# Antibody substitutions against a toxin from Actinomycetota

Target toxin: MGLAIADTALRHGVARADALHAVRNHIRTFDLDEGFMMHIGPSHDGTLLEVGVVTRQGRSIVIHAMPARDKFTERRRP

Starting antibody Fv (chains H: and L:, each numbered sequentially; target residues carry no prefix): VH: QVQLKESGPGLVAPSQSLSITCTVSGFSLTDDDVNWVRQPPGKGLEWLGMIYPNGGTAYNSALKSRLSISKDNSKSQVFLKMNSLHTDDTARYYCARDEMSRFEYWGQGTTLTVSS VL: DIQMTQSPASLSASVGETVTITCRASGNIELALAWYQQKQGKSPQLLVYYGDYLADGVPSRFSGSGSGTQYSLKINSLQPEDFGSYYCQHLYSFPLTFGGGTKLEIK

Modelled complex:
Amino acid sequence: MGLAIADTALRHGVARADALHAVRNHIRTFDLDEGFMMHIGPSHDGTLLEVGVVTRQGRSIVIHAMPARDKFTERRRP
Amino acid sequence: QVQLKESGPGLVAPSQSLSITCTVSGFSLTDDDVNWVRQPPGKGLEWLGMIYPNGGTAYNSALKSRLSISKDNSKSQVFLKMNSLHTDDTARYYCARDEMSRFEYWGQGTTLTVSS
Amino acid sequence: DIQMTQSPASLSASVGETVTITCRASGNIELALAWYQQKQGKSPQLLVYYGDYLADGVPSRFSGSGSGTQYSLKINSLQPEDFGSYYCQHLYSFPLTFGGGTKLEIK
């Protein structure tokens, strides 16, 4: 089973391939509540992305992706 | 502390245009999406469209030719405009914050009546 | 466009009963589904997101379930404050379509 991406997750202009790259190569992970994970990782050009993933029954679905906001890239937690 | 409040004209004649303003506080329009939803009296919810942090938009395909959503980040305001109004456009109009595909915060809504 | 078929359109039940409301999507929405409660004269309130996660402050007697194209909201041990209208919405692709709603009335 691969990583699915909701069409609406890409509404902020992040390419499908870059969202997948950022998840695969994440440098930080936040648990935002039970079952929702935010991964911070690079796009192919090195831009940091925030990518939200929901995992259920061994399936993972990207539901959110955009350039990483400051609250996820600073030392303090958001 | 997150709040949204809609304001609009209340009563408009058919064939005229609607302009409703959503004023937000407690979050930045550069961080989160805002959606517009309407509800005719006694009927269900209908999604109208949304505006993203970067200014991009998406619209309900059935209304797309008549809708325009824009915003002013510095004033914390989102604008819904709809042309060529019919009596069927009579409804309560809501704006809602969309944080990571969660419509957790809604305005109280404002009623539009389209009548001669 | 993905359409949401919600059933039943109306439902009467007594306090203490368990009720189930269903939504069927015309295409796979991959758990991108939310449930809302709307009390008379009020704005909708989020109950469930991503198929089965409860929003903050929502009582545990509410539960979401389903996958693919078929989703349900269950209310165990119905309370007087639970009557009102319920809506599903998918957030998988544009447009972000709502179901037609279910009006829950207390007998």

All complexes here were modeled, and every binding outcome is a prediction rather than a measurement.

Design 1. The starting antibody, the first reference, received N to D at position H:54, Y to S at L:50 and Y to P at L:92. Together they were predicted to impair binding severely, and no reliable pose emerged. H:N54 had only grazed target H12, but L:Y50 had covered V54 and I63, and L:Y92 had made backbone hydrogen bonds with D7 and T8. Serine offers little hydrophobic surface and proline has no backbone NH, so either could have contributed.

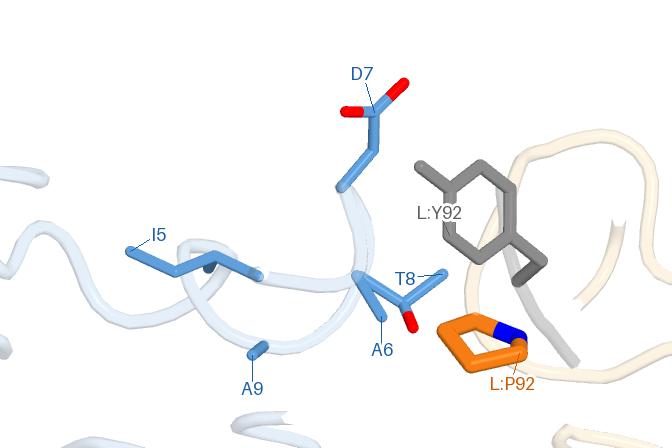
Y to P at L:92 near target A6, D7 and T8, with the variant laid onto the earlier pose (old side chain gray, new orange, target blue). Only one of the repeated predictions is pictured each time, with dashes for its possible hydrogen bonds; a bond that most other predictions lack is treated as absent in the text.

Design 2. With D to Y at position H:32, D to E at H:33 and Y to R at L:53, the antibody was far less likely to bind, by the model. The aspartates in CDR-H1 had formed salt bridges with R69 and R11, respectively, while L:Y53 had rested against E34, G35 and V54. Losing one charge and repositioning another may have been costly, but without a dependable pose no cause could be assigned.

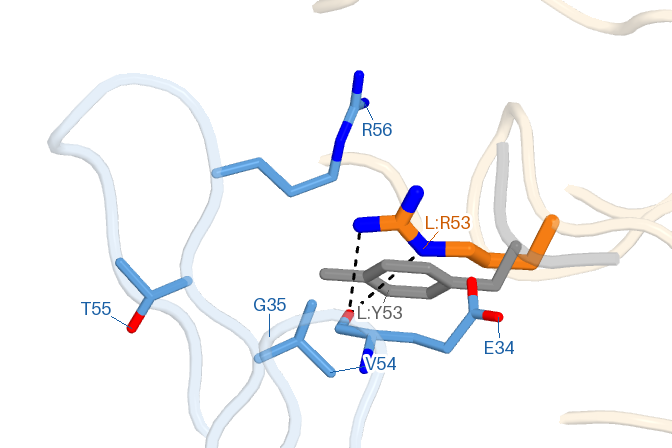
Y to R at L:53, with target E34, G35, V54 and R56.

Design 3. Three substitutions, L to Y at position L:31, Y to I at L:50 and F to T at L:94, were expected to reduce affinity. The original side chains had lain against R56 and I61, V54 and I63, and T8 and R11, respectively. Reshaping all three may have spoiled the fit, though the new pose was too uncertain to tell.

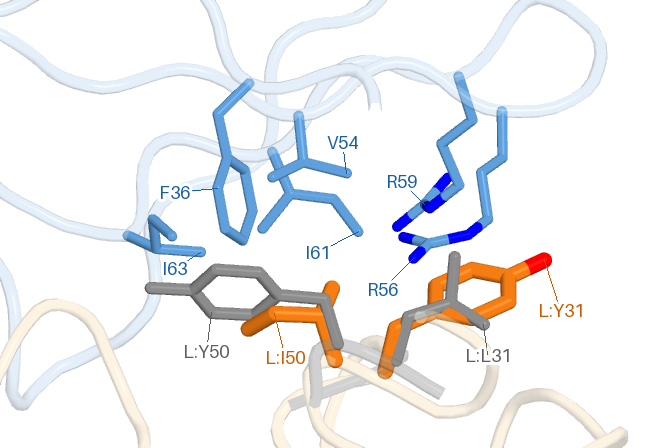
L to Y at L:31 and Y to I at L:50, with target V54, R56, I61 and I63.

Design 4. Alone, Y to R at position L:53 was predicted to improve binding, and it became the reference. In CDR-L2, arginine traded the tyrosine's packing and hydrogen bond to the G35 backbone for a bond to the E34 backbone. The acidic D33 and E34 may suit a positive charge, although it also approached the like-charged R56 and L:L31 lost contact with I61. By inference, design 2 had suffered from its heavy-chain substitutions or from the combination.

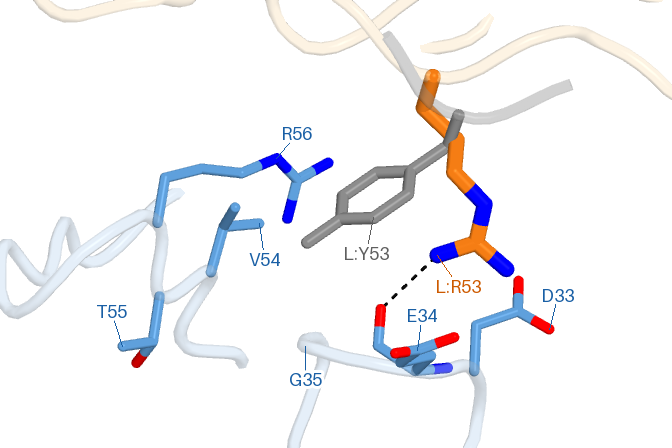
Y to R at L:53, with target D33, E34, G35 and R56.

Design 5. S to V at position L:93, in CDR-L3, scored below the reference in the model. Both side chains lay against D7, and elsewhere a few contacts shifted. A small polar residue may be a better neighbor for that carboxylate than a branched hydrocarbon.

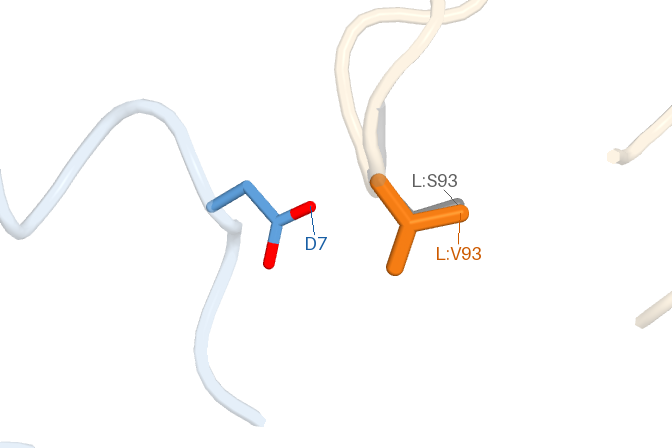
S to V at L:93 beside target D7, with the old binder laid onto the new pose.

Design 6. S to Y at position H:101, in CDR-H3, was predicted to bind worse. Serine had only brushed T8, R11 and I63, whereas tyrosine pressed against A6, T8 and I63 and hydrogen-bonded to T8. However, H:M50 lost its contact with R11 and H:Y52 its contact with target H12. The ring may have made its own contacts at its neighbors' expense.

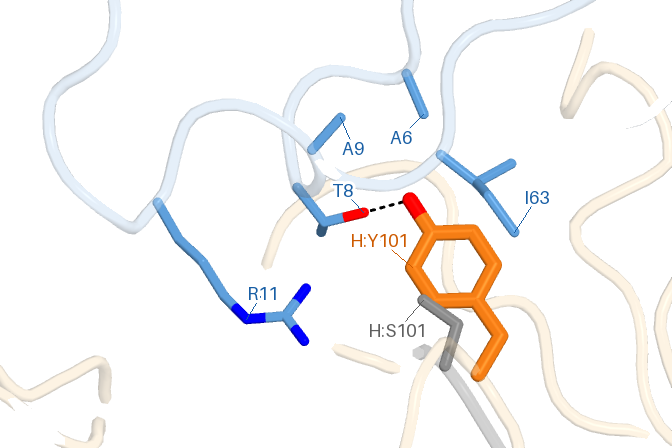
S to Y at H:101, with target A6, T8, R11 and I63.

Design 7. The model expected F to L at position L:94 to reduce affinity. Phenylalanine in CDR-L3 had spanned T8 and R11 on the target helix, but leucine reached only T8, and H:M100 also lost M38. A flat aromatic face probably suits the arginine better.

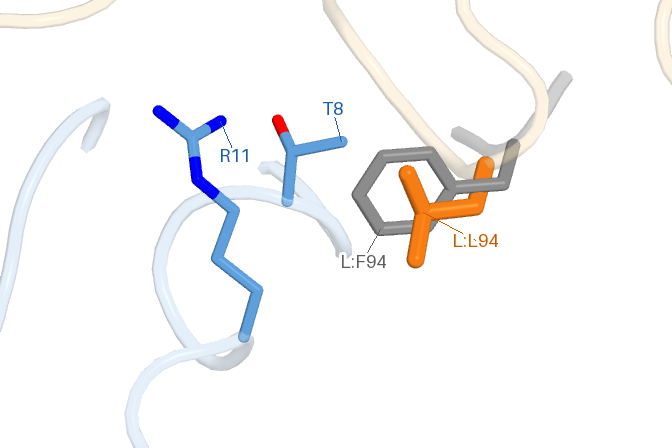
F to L at L:94, with target T8 and R11.

Design 8. P to T at position H:53, in CDR-H2, was expected to enhance affinity and was carried into the reference. Both residues made only glancing contact with target H12, and H:Y52 lost its packing there. The contacts did not explain the gain; releasing proline's constraint on the loop was one possibility.

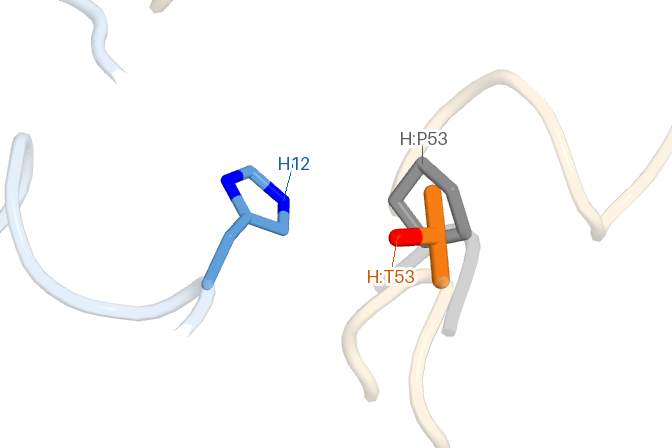
P to T at H:53, with target H12.

Design 9. D to E at position H:98, I to V at L:29 and L to M at L:96 left predicted binding about the same, so the reference stood. Glutamate preserved the salt bridge with R11, valine skimmed I61 as isoleucine had, and methionine settled more closely against T8. H:S101 also gained a hydrogen bond to the I63 backbone. These conservative changes appeared tolerated as a group.

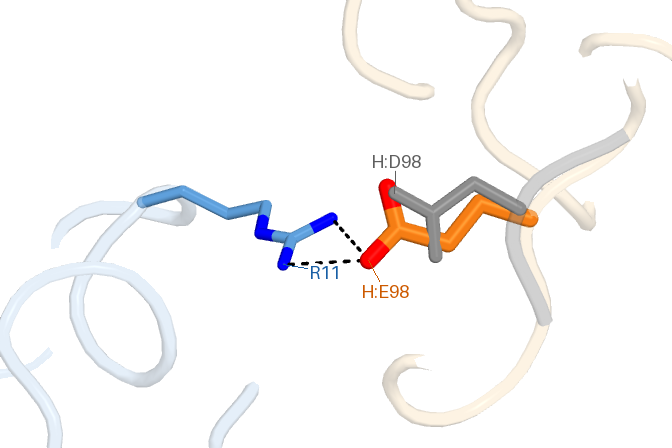
D to E at H:98, with target R11.

Design 10. L to I at position L:31, A to M at L:32 and D to S at L:52 were predicted to improve binding greatly, and all three joined the reference. In CDR-L1, isoleucine packed against V54 and I61 where leucine had leaned on R56, and methionine reached A6 and I63 where alanine had made no lasting contact. Serine replaced a salt bridge to R56 with a hydrogen bond, and L:Y50 gained a backbone hydrogen bond to R56. Fuller coverage of the hydrophobic strand surface was a plausible reason, though the three contributions were not separated.

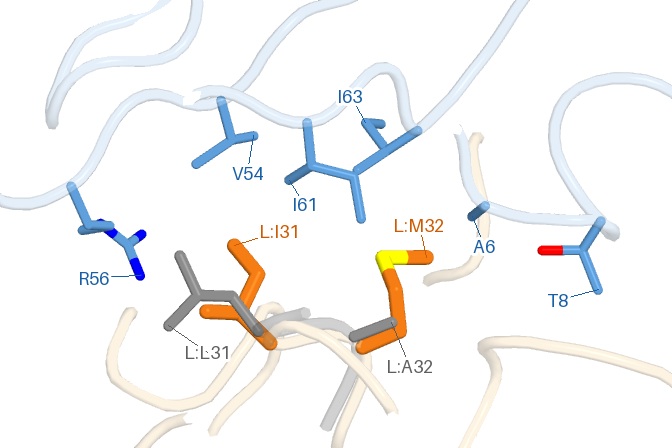
L to I at L:31 and A to M at L:32, with target A6, V54, R56, I61 and I63.

Design 11. Y to M at position H:52, in CDR-H2, scored level with the reference in the model and was not kept. Methionine lay against R11 as tyrosine had, suggesting that this contact needed bulk more than a ring.

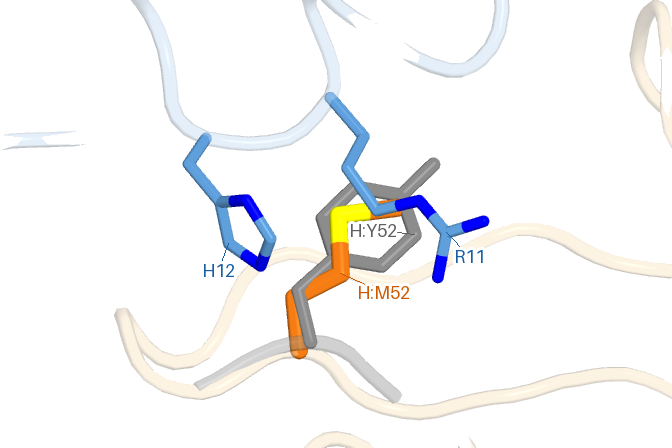
Y to M at H:52, with target R11 and H12.

Design 12. Predicted affinity was essentially unchanged by S to T at position L:52, and serine stayed. Both residues hydrogen-bonded to R56, so the extra methyl group apparently mattered little.

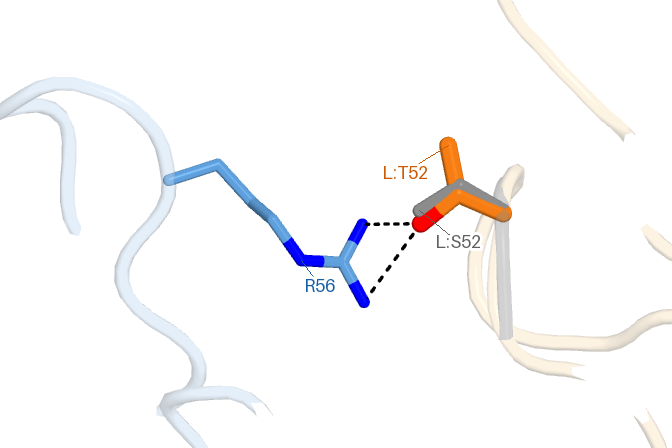
S to T at L:52, with target R56.

Design 13. D to V at position H:98 made the antibody less likely to bind, by the model. CDR-H3 lost its salt bridge with R11, and valine found no steady partner. H:D33 also lost its hydrogen bond to target H12 and H:M50 its packing on R11; a new salt bridge between L:R53 and E34 did not compensate. Since glutamate had been tolerated in design 9, the negative charge was probably what counted.

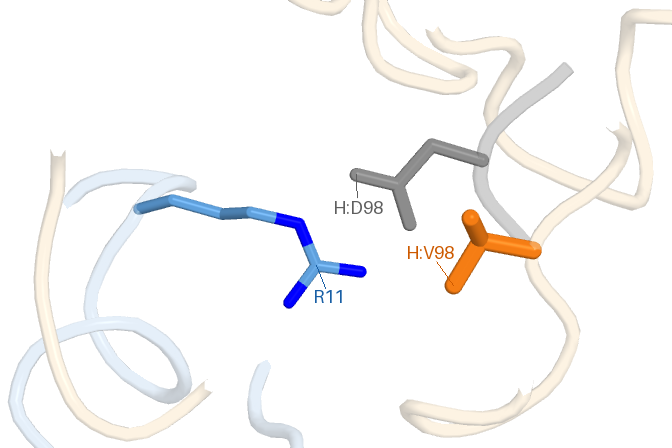
D to V at H:98, with target R11.

Design 14. M to V at position L:32 was predicted to impair binding. Methionine had packed against A6 and I63, while the shorter valine scarcely reached them or I61. This supported the idea that side-chain length here had contributed to design 10.

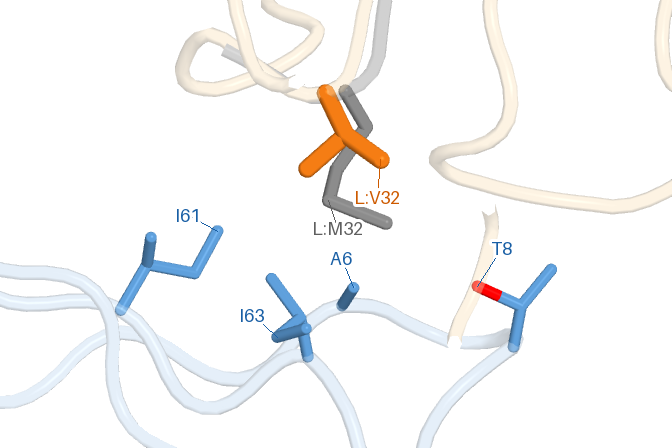
M to V at L:32, with target A6, I61 and I63.

Design 15. The combination of N to G at position H:54, M to L at H:100 and Y to F at L:92 was predicted to bind far worse. Glycine gave up light contacts with R11, H12 and G13 of the target. Leucine kept the packing on F36 and H64, and phenylalanine kept the backbone hydrogen bonds while adding contact with D7 and I61. Elsewhere, H:D33 lost its bond to H12, H:M50 lost R11 and L:M32 lost A6. Glycine may have loosened CDR-H2, but no single substitution could be blamed.

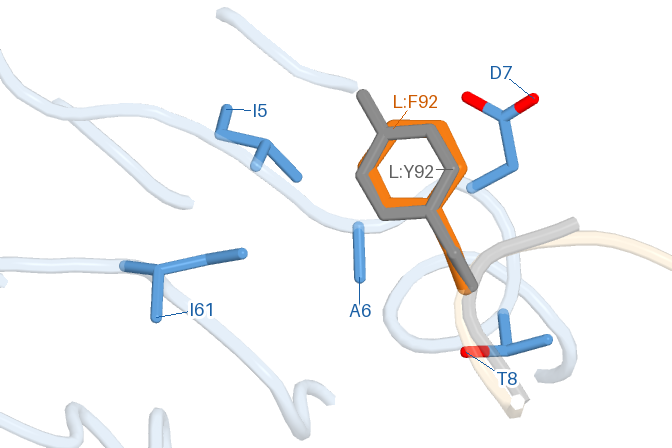
Y to F at L:92, with target A6, D7, T8 and I61.

Design 10 was the best overall and was predicted to bind far better than the start. It carried P to T at H:53, L to I at L:31, A to M at L:32, D to S at L:52 and Y to R at L:53.

Final sequence: VH: QVQLKESGPGLVAPSQSLSITCTVSGFSLTDDDVNWVRQPPGKGLEWLGMIYTNGGTAYNSALKSRLSISKDNSKSQVFLKMNSLHTDDTARYYCARDEMSRFEYWGQGTTLTVSS VL: DIQMTQSPASLSASVGETVTITCRASGNIEIMLAWYQQKQGKSPQLLVYYGSRLADGVPSRFSGSGSGTQYSLKINSLQPEDFGSYYCQHLYSFPLTFGGGTKLEIK

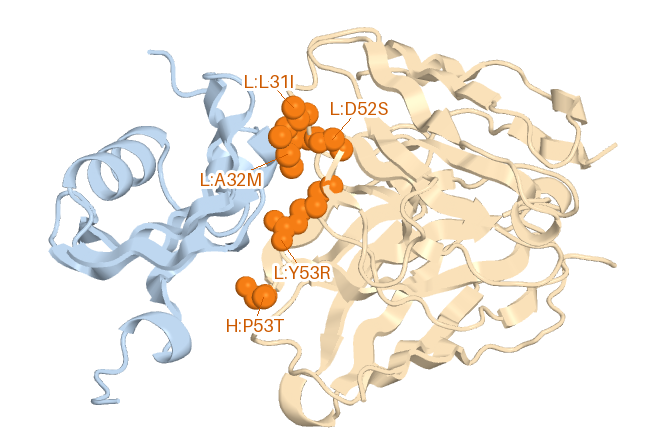
The final complex, with the target pale blue, the binder pale orange and side chains that differ from the start as orange spheres.

At the target helix, the predictions favored surrounding R11 with carboxylates from H:33 and H:98, bulky side chains at H:50 and H:52, and an aromatic ring at L:94. The backbone at L:91 and L:92 anchored T8, with L:92 also bonding to D7. Across the strands, they favored hydrophobic coverage: L:I31 on V54 and I61, a long L:M32 on A6 and I63, L:Y50 on F36, V54 and I63, and H:M100 on F36 and H64. The polar rim was met by L:E30 at R59, a small hydroxyl residue at L:52 for R56, and L:R53 near D33 and E34.

The predictions disfavored removing the charge at H:98, shortening L:32 or L:94, enlarging H:101 to tyrosine, and placing valine beside D7 at L:93. Proline at L:92 and glycine at H:54 warranted caution, although each was tried only alongside other substitutions.